# Reading a minibinder interface on an Alternaria cyanovirin-N domain protein

The target was a cyanovirin-N domain-containing protein from Alternaria sect. Alternaria, possibly just one domain of it. The binder was an 83-residue minibinder.

Target sequence: MKLHFAISCLAIATTTQAASYWCKCTGGSDVDIAGITYSCCSNGVSIPNKGTLTGQFFNKHKDCVVDAGSPLDVTSNSFANCCRGDPRAKLNGAQCNPN

Starting binder: MPELSEAELAALVDFIRRVLREEGVEDAEPDSVTVEELRRLSRSGPPDVRSAIYRAAVVESEDRAAQVYPIYSAILFYRRRQQ

Modelled complex:
């Protein structure tokens, strides 16, 4: 029942196969979410010890696709900081998901 | 960076209004968007908003409609600050 599932914790840490994350700001109007997600995506978010990460905005889902060069939680937190810092609205964070 | 002509700004207003209507943007007021707002943002708005205005006005691309959101969000922000 468990081919190599017992190593799933290790696989999460070492064998992440996601090429990208889909990131989106949260906690505001649809216009502000899309607009600020676009701005964070195009201006870039600061990743600790890695510099600035930019992505590609896709209008269909109003999200930002970024390279999965850092752990998901680090990337999500960096995107969330950008979303919360924009003066246009009081957004409350972000959600990133693996592709 | 070249300034947009009045004709380019007017066409951009029409484009923004159409996108807001076609995408069914909740609480949007498409008819309220003016040439003067776009002109002001194109000259003195944040760099990413100025870039979005230029790209929406003169660059044909698959993501052209996406430019509307940072622009309209900025319009709403500056309206609120002028109250």
């Amino acid at each position: 029942m468990k081919l190599h599932f017992a190593i799933s914790c290790l696989a999460i840490a070492t064998t992440t196969q996601a090429a990208s994350y889909w990131c989106k700001c949260t906690g505001g109007s649809d216009v502000d979410i899309a607009g600020i997600t676009y701005s964070c995506c195009s201006n870039g978010v600061s990743i600790p010890n890695k510099g600035t990460l930019t992505g590609q905005f896709f209008n269909k889902h109003k999200d930002c696709v970024v390279d999965a060069g850092s752990p998901l939680d680090v990337t999500s937190n960096s995107f969330a900081n950008c979303c919360r810092g924009d003066p246009r609205a009081k957004l409350n964070g972000a959600q990133c998901n693996p592709n | 960076m070249p300034e947009l002509s009045e004709a380019e700004l007017a066409a951009l207003v029409d484009f923004i209004r159409r996108v807001l209507r076609e995408e069914g943007v909740e609480d949007a007021e498409p008819d309220s968007v003016t040439v003067e707002e776009l002109r002001r943002l194109s000259r003195s708005g944040p760099p990413d908003v100025r870039s979005a205005i230029y790209r929406a006005a003169v660059v044909e691309s698959e993501d052209r409609a996406a430019q509307v959101y940072p622009i309209y969000s900025a319009i709403l922000f500056y309206r609120r600050r002028q109250q």

The target's site combined a helical face (Val31, Asp32, Ala34, Gly35, Tyr38, Ser39), strand residues Phe57 and Lys62, and loop residues Asn59, Pro87 and Arg88. The binder laid helix 4 across it, flanked by its own Glu23 and Asp48.

All structures and binding outcomes here were computed, not measured. Each mutant was built on and compared with the parent, the best design at that point.

## 1. P70Q

P70Q was computed to be strongly unfavorable. The binder's Pro70, in helix 4, had packed against target Gly35 and Tyr38, with a backbone hydrogen bond to Arg88. Glutamine yielded no reliable bound structure, so one can only infer that a polar side chain suited this patch poorly.

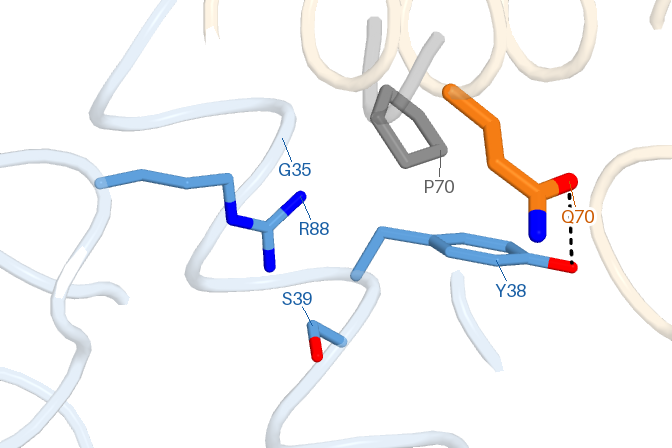
P70Q beside target Gly35, Tyr38, Ser39 and Arg88, with the old side chain gray, the new one orange and target residues blue. Here and below, any dashes link polar atoms that lie close in one sampled model; the discussion ignores those that don't recur across predictions.

## 2. F77Y

The computed effect of F77Y was favorable. Further along helix 4, tyrosine rested on target Pro87 and Arg88 just as phenylalanine had. Its hydroxyl may suit the polar surroundings, though no new hydrogen bond appeared. This mutant became the parent.

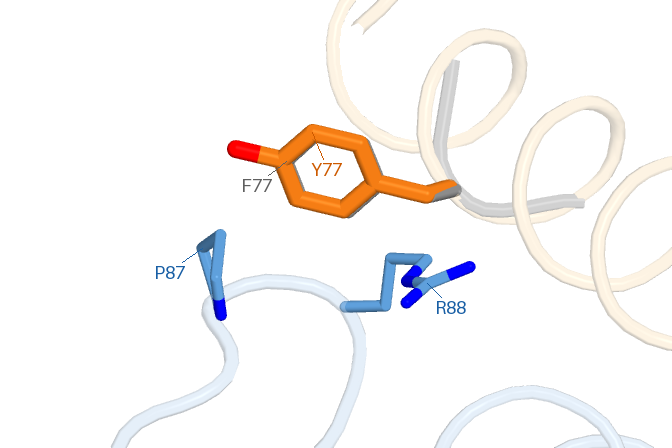
F77Y with target Pro87 and Arg88.

## 3. A66G+Q67M

Together, A66G+Q67M were computed to be favorable. Early in helix 4, Ala66 had packed on target Tyr38, Phe57 and Asn59, which glycine only grazed. Met67 gave up glutamine's hydrogen bond to target Tyr38 but kept the packing. Methionine often sits well against aromatic rings, yet neither replacement could be credited alone. Both were carried forward.

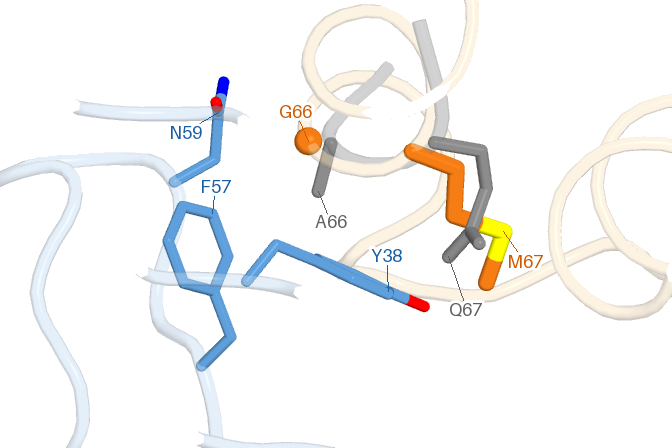
A66G+Q67M with target Tyr38, Phe57 and Asn59.

## 4. A52Y+P70L

A52Y+P70L was computed to be roughly neutral. Position 52, in helix 3, stayed peripheral, brushing target Ser39 instead of Tyr38. Leu70 extended proline's packing to target Ser39 but lacked the backbone bond to Arg88. Binder Tyr78 gained packing on target Arg88, while binder Glu23 lost its salt bridge to Lys62. The parent stayed.

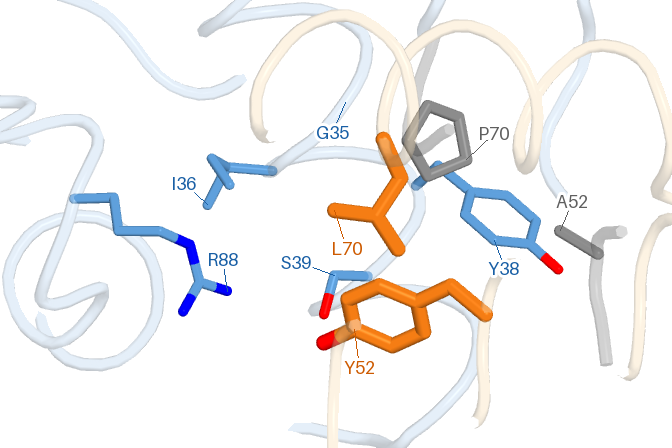
A52Y+P70L with target Gly35, Ile36, Tyr38, Ser39 and Arg88.

## 5. S73V+R80Y

The pair S73V+R80Y was computed to be unfavorable. In helix 4, Ser73 had hydrogen-bonded to target Asp32, and Arg80 to the backbone of target Arg88. Valine packed on target Val31 and Arg88 instead, while Tyr80 found no lasting partner. Losing either polar link could explain the result.

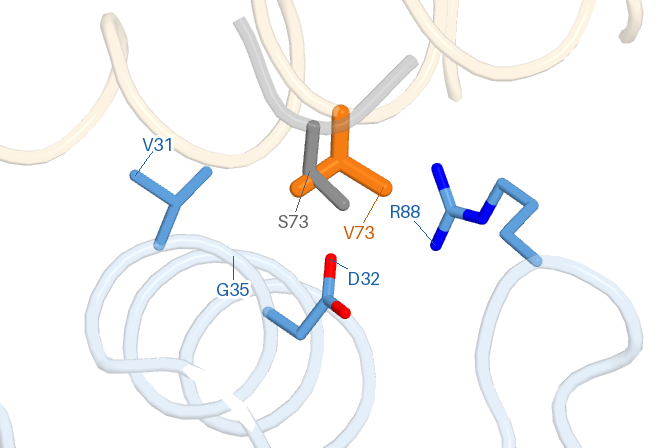
S73V with target Val31, Asp32, Gly35 and Arg88.

## 6. G66Y+P70L

For G66Y+P70L, the computed outcome was strongly unfavorable, and no trustworthy complex emerged. Binder Gly66 had lain just off target Tyr38, Phe57 and Asn59, where a large ring may not fit. Since mutant 4 had tolerated Leu70, Tyr66 was the likelier culprit.

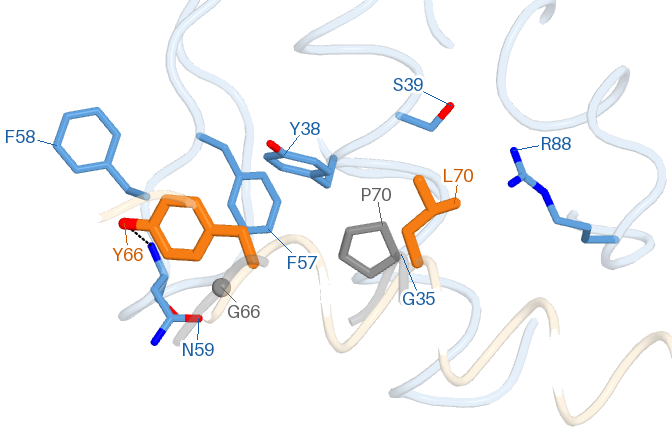
G66Y+P70L with target Gly35, Tyr38, Ser39, Phe57, Phe58, Asn59 and Arg88.

## 7. P70L

On its own, P70L was computed to be favorable. Leucine lost the backbone bond to target Arg88 but covered Gly35, Tyr38 and Ser39, plausibly filling the space that glycine leaves on a helix surface. Binder Arg55 gained a hydrogen bond to target Tyr38, and binder Val25 packed on Val31.

This mutant became the parent. By comparison, A52Y had apparently cancelled the benefit in mutant 4, and G66Y had driven the decline in mutant 6.

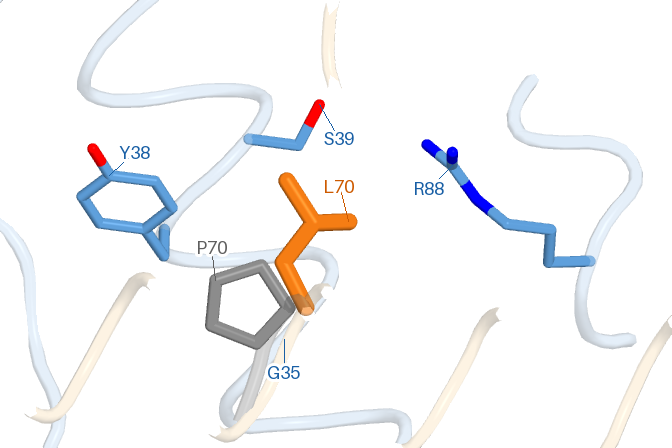
P70L with target Gly35, Tyr38, Ser39 and Arg88.

## 8. Y69H

Y69H was computed to be unfavorable. The parent's Tyr69, in helix 4, packed on target Ala34, Phe57, Asn59 and Lys62 and hydrogen-bonded to Asn59. Histidine kept the bond but no longer packed on Asn59, and binder Glu23 lost its salt bridge. The smaller ring probably filled the space less well.

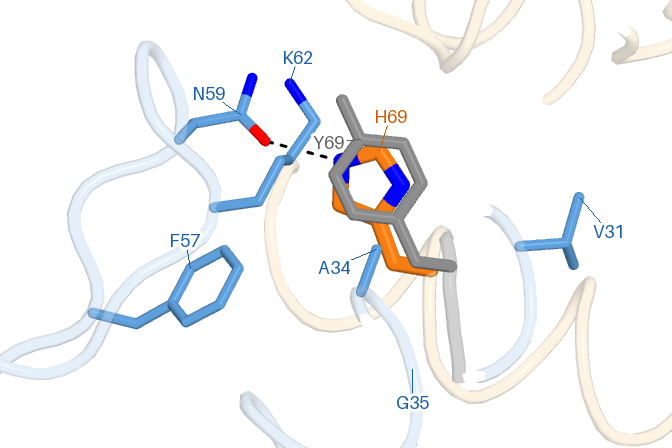
Y69H with target Val31, Ala34, Gly35, Phe57, Asn59 and Lys62.

## 9. Y69F

The replacement Y69F was computed to be strongly unfavorable. Without the hydroxyl, the ring lost its hydrogen bond to target Asn59 and its packing on Phe57 and Asn59, retaining Ala34 and Lys62. That histidine fared less badly suggested the hydrogen bond helped seat the ring.

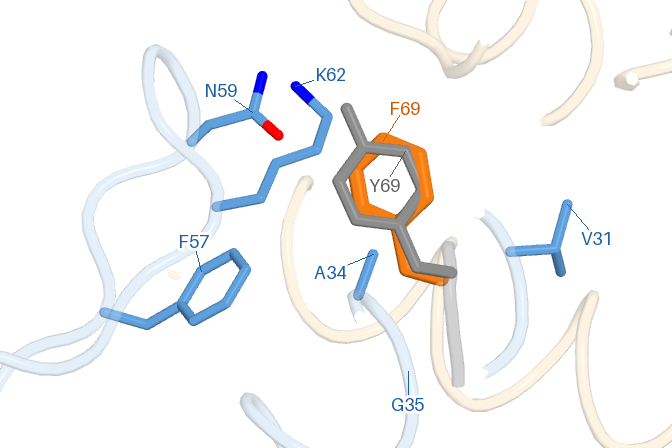
Y69F with target Val31, Ala34, Gly35, Phe57, Asn59 and Lys62.

## 10. L70N

With L70N, the computed change was unfavorable. Asparagine hydrogen-bonded to target Arg88 and still touched Tyr38, but gave up leucine's packing on Gly35 and Ser39. New polar bonds apparently could not repay the lost nonpolar cover.

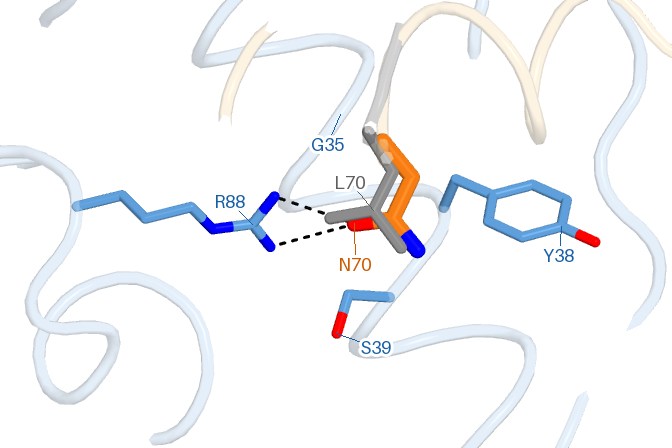
L70N with target Gly35, Tyr38, Ser39 and Arg88.

## 11. M67L

M67L was computed to be strongly unfavorable. Leucine packed on target Tyr38 as methionine had, so local contacts did not explain the drop. Binder Glu23 lost its salt bridge and binder Asp48 its bond to target Ser39, perhaps because the branched side chain shifted the binder.

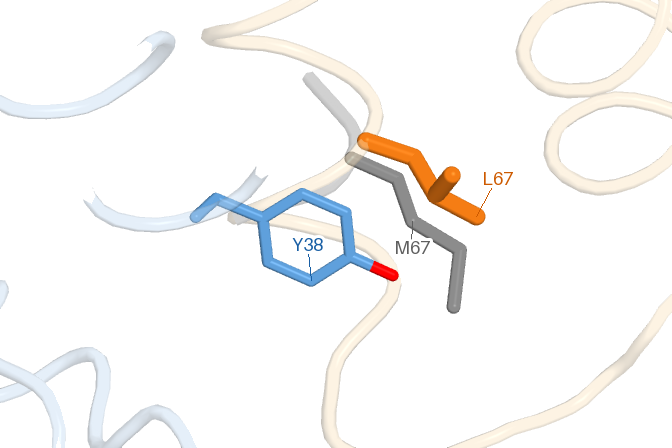
M67L with target Tyr38.

## 12. L70I

L70I was also computed to be strongly unfavorable. Isoleucine held target Gly35 and Tyr38 but missed Ser39, while binder Asp63 and Ala65 lost their packing on target Tyr38 and Asn59. As these side chains are isomers, shape was the probable cause: isoleucine branches closer to the backbone.

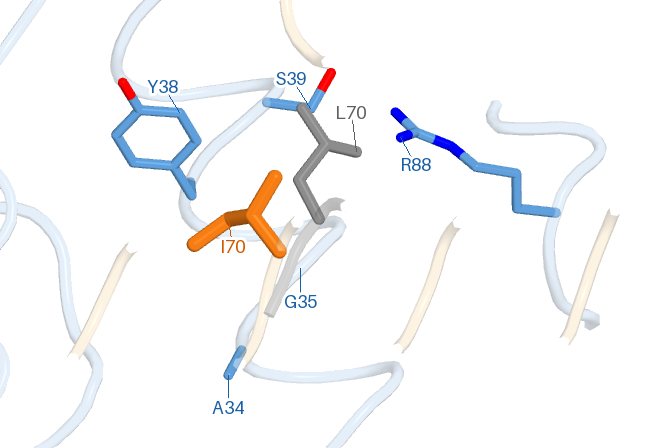
L70I with target Ala34, Gly35, Tyr38, Ser39 and Arg88.

## 13. E23R

The charge reversal E23R was computed to be unfavorable. Glu23, in helix 1, had hydrogen-bonded to target Asn59 and formed a salt bridge with Lys62. Arginine offered packing on Asn59 and a backbone bond to Lys62 instead. A positive charge was presumably a poorer neighbor for that lysine.

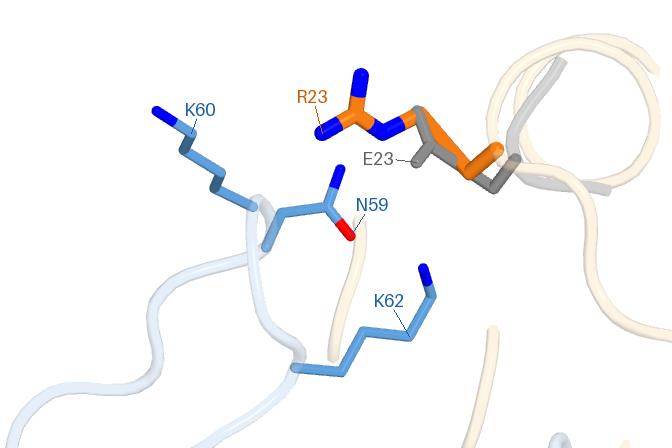
E23R with target Asn59, Lys60 and Lys62.

## 14. M67I

For M67I, the computed effect was strongly unfavorable. Packing on target Tyr38 persisted, but binder Val25 left target Val31 and binder Asp48 lost its bond to Ser39. With both branched replacements faring badly, methionine's slender, flexible chain seemed to matter more than hydrophobicity alone.

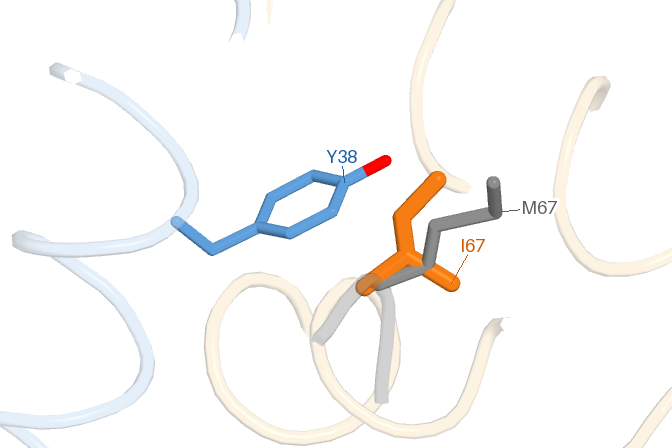
M67I with target Tyr38.

## 15. L70F

L70F was computed to make little difference. Phenylalanine kept target Gly35 and Ser39 and traded Tyr38 for Ile36, while binder Arg55 lost its bond to Tyr38. The patch seemed to accept a larger nonpolar group that still reached Ser39. Leucine stayed in the parent.

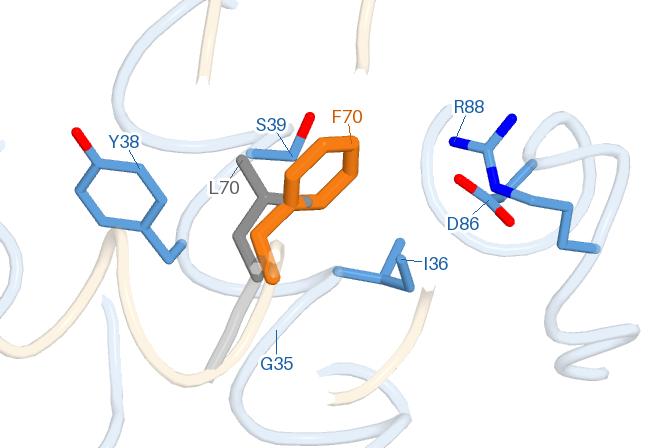
L70F with target Gly35, Ile36, Tyr38, Ser39, Asp86 and Arg88.

## 16. V49F

V49F was computed to be strongly unfavorable. In helix 3, valine had only skimmed target Arg88, whereas phenylalanine packed against it. The neighboring binder Asp48 lost its salt bridge to Arg88 and its hydrogen bond to Ser39, suggesting that the ring disrupted a more valuable pairing.

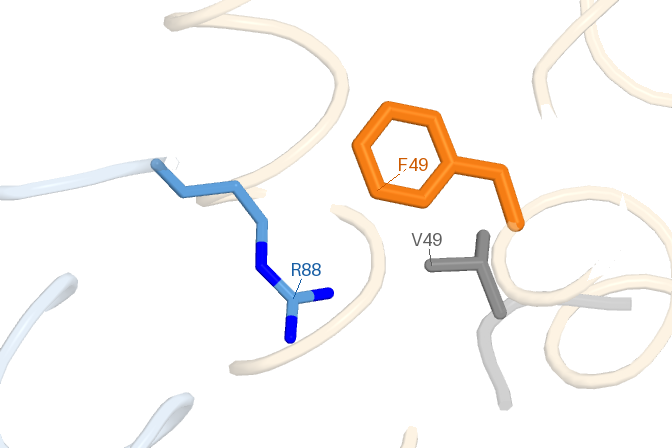
V49F with target Arg88.

## What the predictions favor

The best design was mutant 7, carrying A66G+Q67M+P70L+F77Y. It was computed to be far more favorable than the start, with a confidently predicted interface.

Final binder: MPELSEAELAALVDFIRRVLREEGVEDAEPDSVTVEELRRLSRSGPPDVRSAIYRAAVVESEDRAGMVYLIYSAILYYRRRQQ

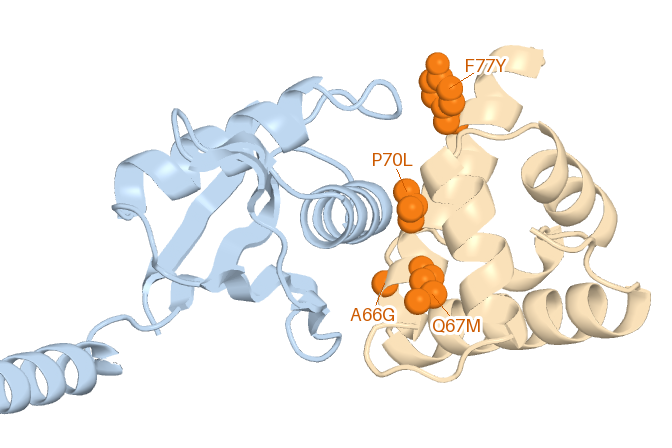
The final complex, with the target pale blue, the binder pale orange and side chains that differ from the start as orange spheres.

The predictions favored an interface carried by the binder's helix 4: a small residue at 66, flexible methionine at 67 against target Tyr38, and tyrosine at 69 to both pack on and hydrogen-bond to target Asn59. Position 70 did best with leucine, or comparably phenylalanine, over target Gly35 and Ser39. Tyrosine was preferred at 77, beside target Arg88.

Around that core, they favored keeping binder Glu23 opposite target Lys62 and, by inference, binder Asp48 opposite Arg88. Binder Ser73 and Arg80 also seemed worth retaining, though they were only replaced together. The choices to avoid were bulky rings at binder positions 49 and 66, branched chains at 67, histidine or phenylalanine at 69, polar amides or isoleucine at 70, and a positive charge at 23.